Substitutions in a minibinder against a putative gamma-glutamylcyclotransferase

The target is a putative gamma-glutamylcyclotransferase from Draconibacterium.

Target sequence: MINVFVYGSLLFPEIADGLCGQTVKSEVATLKGFARVAIKGADYPAIIPMKNSEVKGKVLLHLNEKAIGLLAFYEGNEYKIVPVEVETDSLIINAIAFVWKAGYEFLEDFDWNKAQFKSESLEFYRDEIIPATVKEYYNQ

Starting binder: MKRYYTLEEARRVEAEFERMLRERGQALTADKEAMLDVVMNQKFFKAARTGERRRAIREALARLRELLQ

Structure prediction before any mutation:
Amino acid sequence: MINVFVYGSLLFPEIADGLCGQTVKSEVATLKGFARVAIKGADYPAIIPMKNSEVKGKVLLHLNEKAIGLLAFYEGNEYKIVPVEVETDSLIINAIAFVWKAGYEFLEDFDWNKAQFKSESLEFYRDEIIPATVKEYYNQ
Amino acid sequence: MKRYYTLEEARRVEAEFERMLRERGQALTADKEAMLDVVMNQKFFKAARTGERRRAIREALARLRELLQ
């Protein structure tokens, strides 16, 4: 069982639950020492190490091996898995996060826009991207 | 990440990208795999919605070739 800190598309239950095939338990969480940025030519974000910065997101709780496999497949090779500590209202939780591993030249210098993703991209992810991703995962 | 492209499309581009690397005496390292994924998503961002997938493949290969220079 592993906890995963999420900060982009997986903040939305339509995506996280759809990807994992079940309701995922989560809590609002903050990751210190990182900044979230938009990615050039994409509607999803990255996080990179940055002192005196923090990322407000969620921690997905108690994911089993199957869910972790789906998440890693969804995230792909743009990110690396990094152990992190995240802060919730009640305690500090050990988790993993998907941290940008590709070149910084692909990143913008401004934060990702969650509201824009919700209005312009969420339905497409829910209806097209997530079902296709799950299908590919189980057919490989 | 999000994958706007299919595994079939990824394998097709990866095969050509590996050829580009071999021509330059390079290997498909973790950095090159990351570059491949980023470029694929950049070129398929619109194409996944419009269906212009062959053009996205050609543009991805052109961009990867440019980045290797």
């Amino acid at each position: 069982m592993i906890n995963v800190f999420v900060y982009g598309s997986l903040l939305f239950p339509e995506i996280a639950d759809g990807l994992c095939g079940q309701t995922v338990k989560s809590e609002v969480a903050t990751l210190k020492g990182f900044a979230r940025v938009a990615i050039k030519g994409a509607d999803y974000p990255a996080i990179i190490p940055m002192k005196n910065s923090e990322v407000k997101g969620k921690v997905l709780l108690h994911l089993n091996e199957k869910a972790i496999g789906l998440l890693a497949f969804y995230e792909g090779n743009e990110y690396k898995i990094v152990p992190v500590e995240v802060e919730t209202d009640s305690l500090i939780i050990n988790a993993i996060a998907f941290v940008w591993k590709a070149g910084y030249e692909f990143l913008e210098d401004f934060d990702w826009n969650k509201a824009q993703f919700k209005s312009e991209s969420l339905e497409f992810y829910r209806d097209e991207i997530i079902p296709a991703t799950v299908k590919e995962y189980y057919n490989q | 990440m999000k994958r706007y492209y299919t595994l079939e499309e990824a394998r097709r581009v990866e095969a050509e990208f590996e050829r580009m690397l071999r021509e330059r005496g390079q290997a498909l390292t973790a950095d090159k795999e990351a570059m491949l994924d980023v470029v694929m998503n950049q070129k398929f961002f619109k194409a996944a919605r419009t269906g212009e997938r062959r053009r996205a493949i050609r543009e991805a290969l052109a961009r990867l070739r440019e980045l290797l220079q």

All structures and binding effects here are model predictions, and experiments might show something different.

The starting binder is the initial reference, the design to beat. The first variant changes Lys2 to Trp and Asp37 to Tyr. Lys2, in the N-terminal loop, rests against target Tyr44 and Tyr125, while Asp37, in helix 2, hydrogen-bonds to target Asn77 and contacts Glu78. Predicted affinity is much lower. Trp2 lies against target Phe73 instead, and Tyr37 meets Asn77 without the hydrogen bonds. Either bulky ring may be a poor fit.

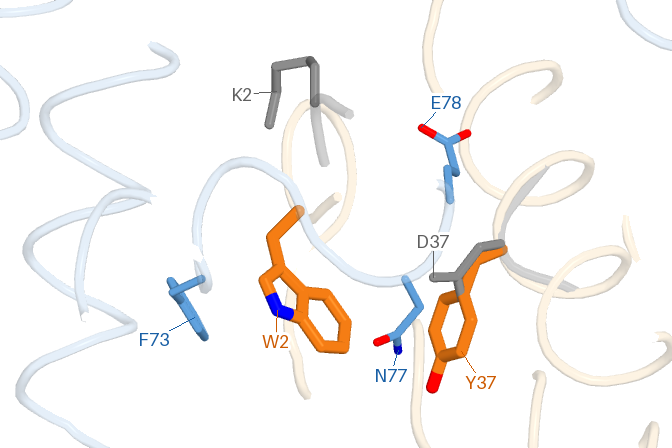
Lys2 to Trp and Asp37 to Tyr near target Phe73, Asn77 and Glu78, with old side chains overlaid in gray, new ones in orange and target residues in blue. The close-ups each come from a single predicted structure, whose polar contacts are dashed; a bond that most other predictions lack is treated as absent in the text.

Leu7 to Phe is paired with Phe45 to Trp. Leu7, in helix 1, contacts target Phe73 and Glu136, with a backbone hydrogen bond to the latter. Phe45, in helix 2, covers target Gly41, Ala42 and Asp43. The pair is predicted to be deleterious. Trp45 keeps the same partners, whereas Phe7 exchanges Glu136 for target Gln140, suggesting that the larger side chain displaces the start of helix 1.

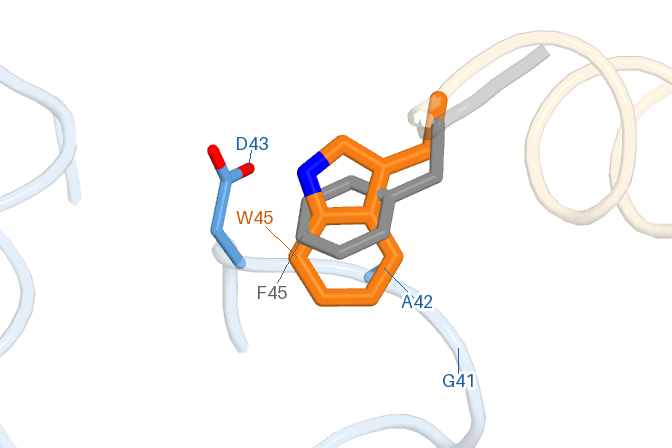
Phe45 to Trp beside target Gly41, Ala42 and Asp43.

Next come Lys2 to Gly and Leu67 to Ile. Lys2 lies on target Tyr44 and Tyr125, and Leu67, in helix 3, on target Phe106. Predicted affinity is higher, and this variant becomes the reference. Gly2 only grazes target Tyr74 and Tyr125, while Ile67 stays on Phe106. Glycine's small size and backbone freedom may help the loop settle among the aromatic rings, although neither substitution is tested alone.

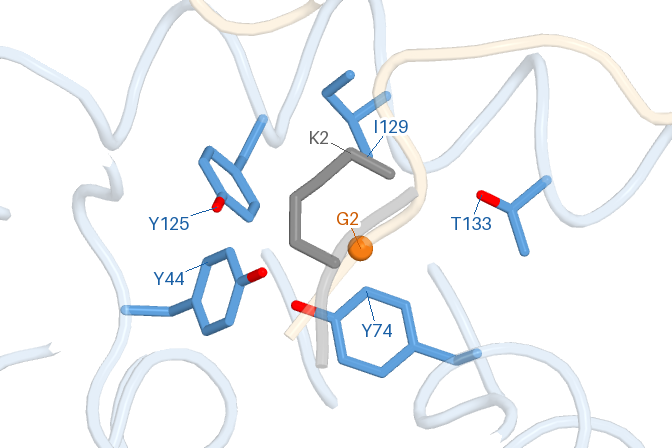
Lys2 to Gly among target Tyr44, Tyr74 and Tyr125.

Another variant combines Leu7 to Ile with Arg49 to Asn. Leu7 sits against target Phe73 and Glu136, and in this reference Arg49 of helix 2 forms a salt bridge with target Asp43 and touches Phe124. The combination is predicted to be strongly deleterious. The binder cannot be placed reliably, so there are no new contacts to interpret. Asparagine cannot supply the salt bridge, but the cause remains open.

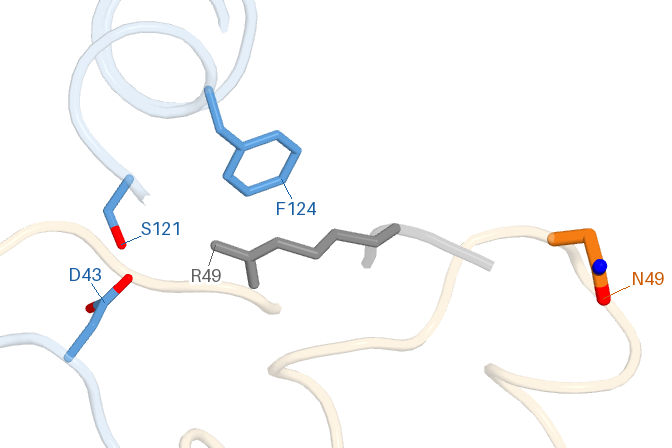
Arg49 to Asn, overlaid on the reference pose near target Asp43, Ser121 and Phe124.

Arg3 to Pro, Asn41 to Arg, Arg49 to Ala and Ile67 to Glu are made together. Arg3 hydrogen-bonds to the backbone of target Phe73 and pairs with Glu136, and Asn41 hydrogen-bonds to target Tyr44 and Glu78. Arg49 pairs with target Asp43, and Ile67 touches target Phe106. Predicted affinity is far lower, and no dependable complex emerges. Removing salt bridges while putting a charge beside a hydrophobic ring plausibly disrupts several regions at once.

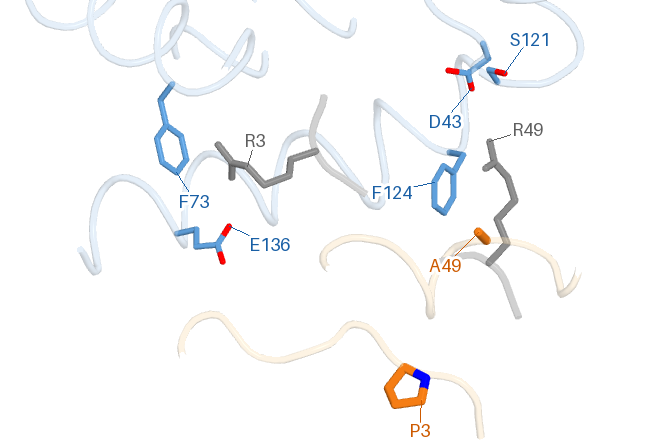
Arg3 to Pro and Arg49 to Ala, overlaid on the reference pose near target Asp43, Phe73, Phe124 and Glu136.

Tyr4 to Arg accompanies Arg49 to Ser. Loop residue Tyr4 hydrogen-bonds to target Asp43 and Tyr125 and nestles against Tyr44 and Ile129, while Arg49 engages target Asp43 and Phe124. The change is predicted to be roughly neutral, and the reference stays. Ser49 has no lasting contact, but Arg4 takes over the Asp43 salt bridge and the Phe124 contact. One arginine may therefore compensate for the other.

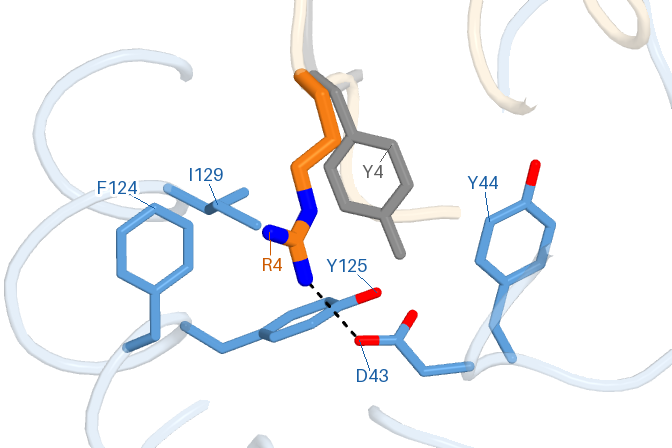
Tyr4 to Arg with target Asp43, Phe124, Tyr125 and Ile129.

Helix 2 receives Glu33 to Lys, Val38 to Leu, Gln42 to Tyr and Phe45 to Arg. Glu33 brushes target Asn77, and Val38 fits against target Glu78, Trp100 and Phe106. Gln42 hydrogen-bonds to the backbone of target Lys40, and Phe45 covers target Ala42 and Asp43. This set has much lower predicted affinity. Leu38 keeps its neighbors and Arg45 gains a salt bridge to Asp43, but Tyr42 lacks the Lys40 bond and binder Ile67 leaves Phe106. The larger residues may shift how the helix sits.

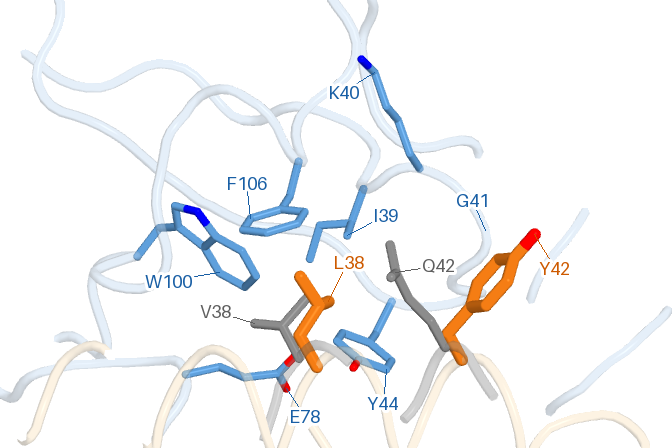
Val38 to Leu and Gln42 to Tyr near target Lys40, Glu78, Trp100 and Phe106.

Gly2 to Arg and Leu7 to Glu join Val38 to Pro and Gln42 to Tyr. Gly2 skims target Tyr74 and Tyr125, Leu7 meets target Phe73 and Glu136, Val38 occupies the target's Trp100 patch, and Gln42 bonds to target Lys40. The predicted effect is strongly deleterious, leaving the binding mode uncertain. Proline probably distorts helix 2, and Glu7 may be repelled by target Glu136.

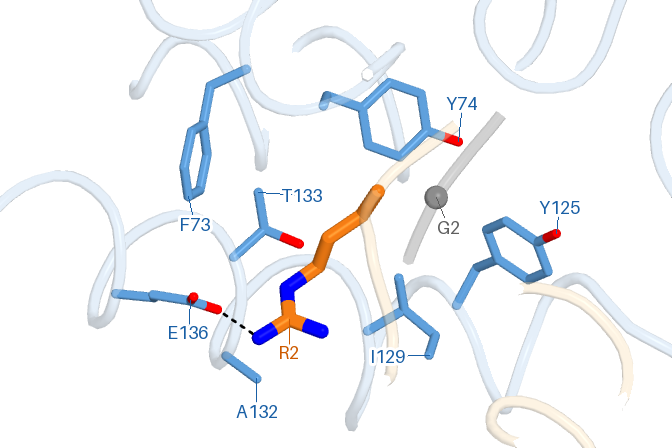
Gly2 to Arg near target Phe73, Tyr74, Tyr125 and Glu136.

A further variant carries Met1 to Gln, Thr6 to Ser, Asp37 to Ser and Lys43 to Glu. Met1 lies among target Tyr44, Tyr74, Glu75 and Tyr79, Thr6 grazes target Glu136, Asp37 hydrogen-bonds to target Asn77, and Lys43 has no stable partner. These substitutions are predicted to be beneficial, and all pass into the new reference. Gln1 keeps most of methionine's packing and adds a side-chain hydrogen bond to the Glu75 backbone. Ser37 gives up Asn77 but still touches target Glu78, while Ser6 and Glu43 remain peripheral. The added bond may help, as may removing a negative charge beside Glu78, but their shares cannot be separated.

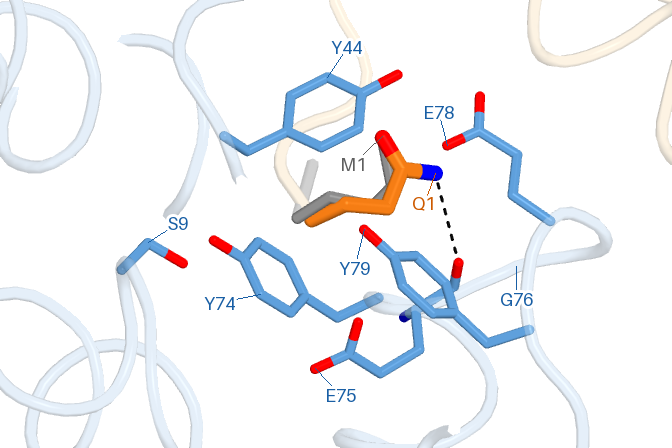
Met1 to Gln among target Tyr44, Tyr74, Glu75 and Tyr79.

Within the loop, Gly2 to Ser is combined with Tyr4 to Asn. Gly2 makes only glancing contacts, whereas Tyr4 now hydrogen-bonds to target Asp43 and leans on Phe124, Tyr125 and Ile129. Predicted affinity is lower. Ser2 gains a hydrogen bond to target Tyr125, but Asn4 scarcely reaches the surface. Losing the ring's packing and its Asp43 bond likely outweighs that gain.

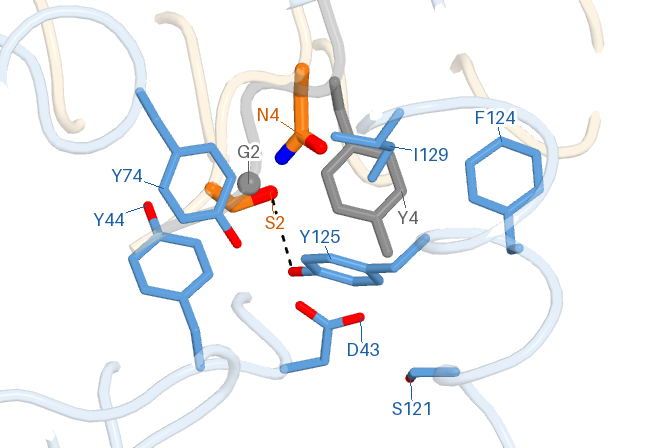
Gly2 to Ser and Tyr4 to Asn near target Asp43, Tyr44, Tyr125 and Ile129.

Arg3 to Tyr and Tyr4 to Phe come with Glu14 to Ala and Glu33 to Arg. Arg3 holds target Phe73 and Glu136, and Tyr4 bonds to target Asp43. Glu14, in helix 1, has no persistent contact, and Glu33 just reaches target Asn77. The result is far lower predicted affinity, with no trustworthy placement. Loss of the Arg3 charge and the Tyr4 hydroxyl is a plausible cause, since both serve acidic partners.

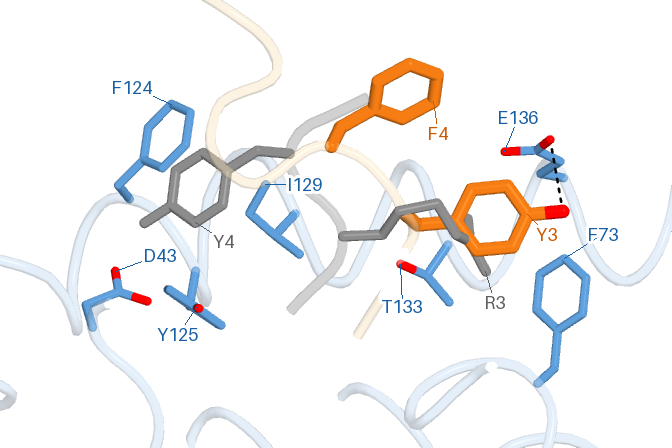
Arg3 to Tyr and Tyr4 to Phe near target Asp43, Phe73, Tyr125 and Glu136.

The next set is Gln1 to Tyr, Tyr4 to Lys, Ser37 to Thr and Val39 to Met. Gln1 bonds to target Glu75, Tyr4 spans target Asp43 and the Phe124 patch, and Ser37 and Val39 touch target Glu78 and Phe106 respectively. It is predicted to be strongly deleterious. Lys4 forms a salt bridge with Asp43 and Thr37 bonds to target Asn77, yet Tyr1 lacks glutamine's side-chain bond, Lys4 misses target Phe124 and Ile129, and binder Arg3 releases target Phe73. The new polar contacts apparently cannot offset a rearranged loop.

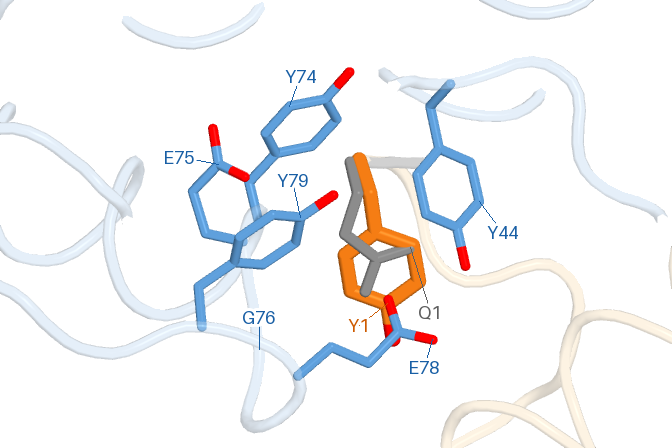
Gln1 to Tyr among target Tyr44, Tyr74, Glu75 and Tyr79.

Ala34 to Glu and Asn41 to Ile both alter helix 2. Ala34 sits against target Lys101 and Ala102, and Asn41 hydrogen-bonds to target Tyr44. Predicted affinity is much lower, and the binder finds no well-defined position. Isoleucine has no side-chain group to keep that bond, and glutamate may be too large for alanine's place despite the nearby lysine.

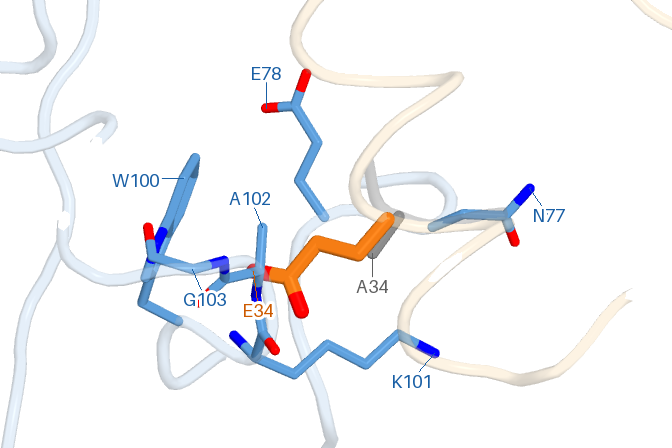
Ala34 to Glu, overlaid on the reference pose near target Glu78, Trp100, Lys101 and Ala102.

Tyr4 to Met is tried with Ala30 to Lys, Val38 to Tyr and Ala48 to Leu. Tyr4 engages target Asp43, Phe124, Tyr125 and Ile129, and Val38 meets target Glu78, Trp100 and Phe106. Ala30 has no regular partner, and Ala48 brushes target Phe124. Together they are predicted to be strongly deleterious. Tyr38 extends to target Ile39 and Lys40, and Leu48 settles on Phe124, but Met4 retains only Ile129. Binder Arg3 also loses its salt bridge, so the gains along helix 2 may be outweighed by losses in the loop.

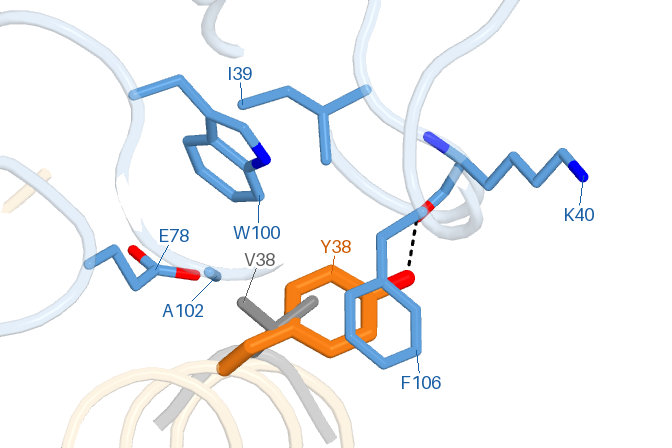
Val38 to Tyr with target Ile39, Lys40, Glu78, Trp100 and Phe106.

Leu7 to His, Glu33 to Phe, Met35 to Thr and Arg63 to Lys form another variant. Leu7 contacts target Phe73 and Glu136, and Met35 rests on target Phe106. Glu33 and Arg63 lightly touch target Asn77 and Phe106 respectively. Here predicted affinity is far lower. Phe33 lies on Asn77, Thr35 stays on Phe106 and Lys63 loses touch. His7 gives up both Phe73 and the backbone bond to Glu136, suggesting that a polar ring suits this site poorly.

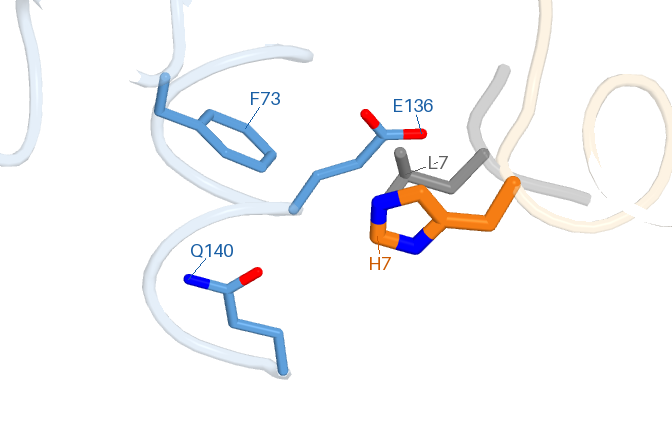
Leu7 to His beside target Phe73, Glu136 and Gln140.

Gln1 to Leu, Gly2 to Leu, Leu7 to Ile and Glu33 to Gln are introduced together. Gln1 bonds to target Glu75, Gly2 skims the target's tyrosines, Leu7 meets target Phe73 and Glu136, and Glu33 grazes target Asn77. The variant is predicted to be strongly deleterious. Ile7 and Gln33 preserve the earlier contacts, but Leu1 instead makes backbone bonds with target Phe73 and Tyr74, and binder Arg3 swings from Glu136 to Glu75. The leucines probably push the loop out of register.

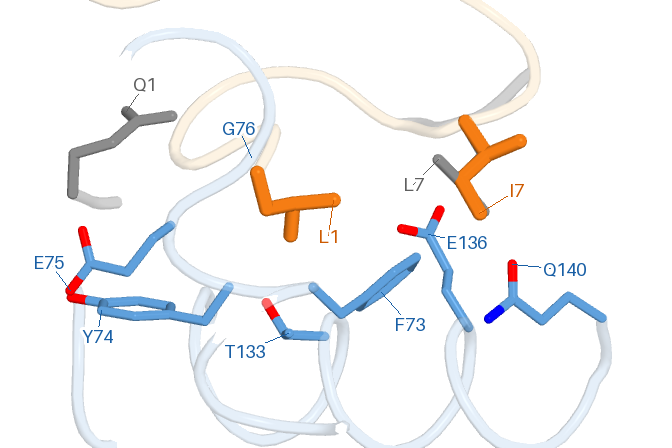
Gln1 to Leu and Leu7 to Ile near target Phe73, Tyr74, Glu75 and Glu136, with the old binder overlaid on the new pose.

The best design overall carries Met1 to Gln, Lys2 to Gly, Thr6 to Ser, Asp37 to Ser, Lys43 to Glu and Leu67 to Ile. Its predicted affinity is much higher than the starting binder's, and its interface is modelled with confidence.

Final binder: QGRYYSLEEARRVEAEFERMLRERGQALTADKEAMLSVVMNQEFFKAARTGERRRAIREALARLREILQ

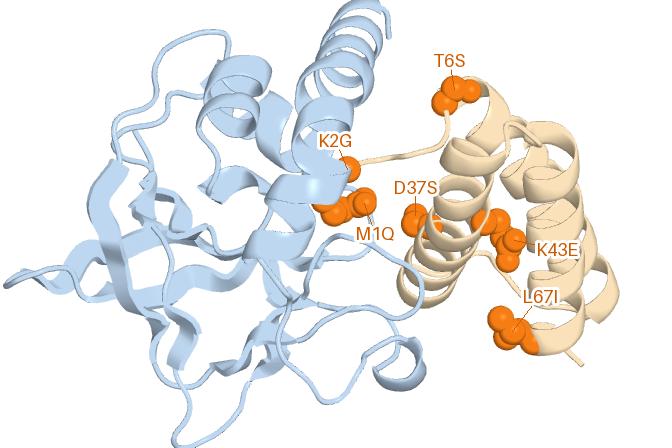
The final complex, with the target in pale blue, the binder in pale orange and side chains that differ from the start as orange spheres.

For this target, the predictions favor a binder loop with Gln1 bonding to the backbone of target Glu75, a small, flexible Gly2, and Arg3 reaching target Phe73 and Glu136. Binder position 4 appears to need both packing and a bond to target Asp43. Tyrosine supplies these, as does arginine when paired with Ser49. At the start of helix 1, aliphatic Leu7 is favored against target Phe73.

Along helix 2, the predictions favor small Ala34 and Ser37, hydrophobic Met35, Val38 and Val39 around target Phe106, the amides Asn41 and Gln42 for hydrogen bonds to target Tyr44 and Lys40, and Phe45 across target Gly41 to Asp43. These preferences are inferred, because every variant changes several positions. The predictions argue against bulk at binder position 2, rings at 7, larger residues or proline at 38, and extra contacts that come at the cost of the loop's fit.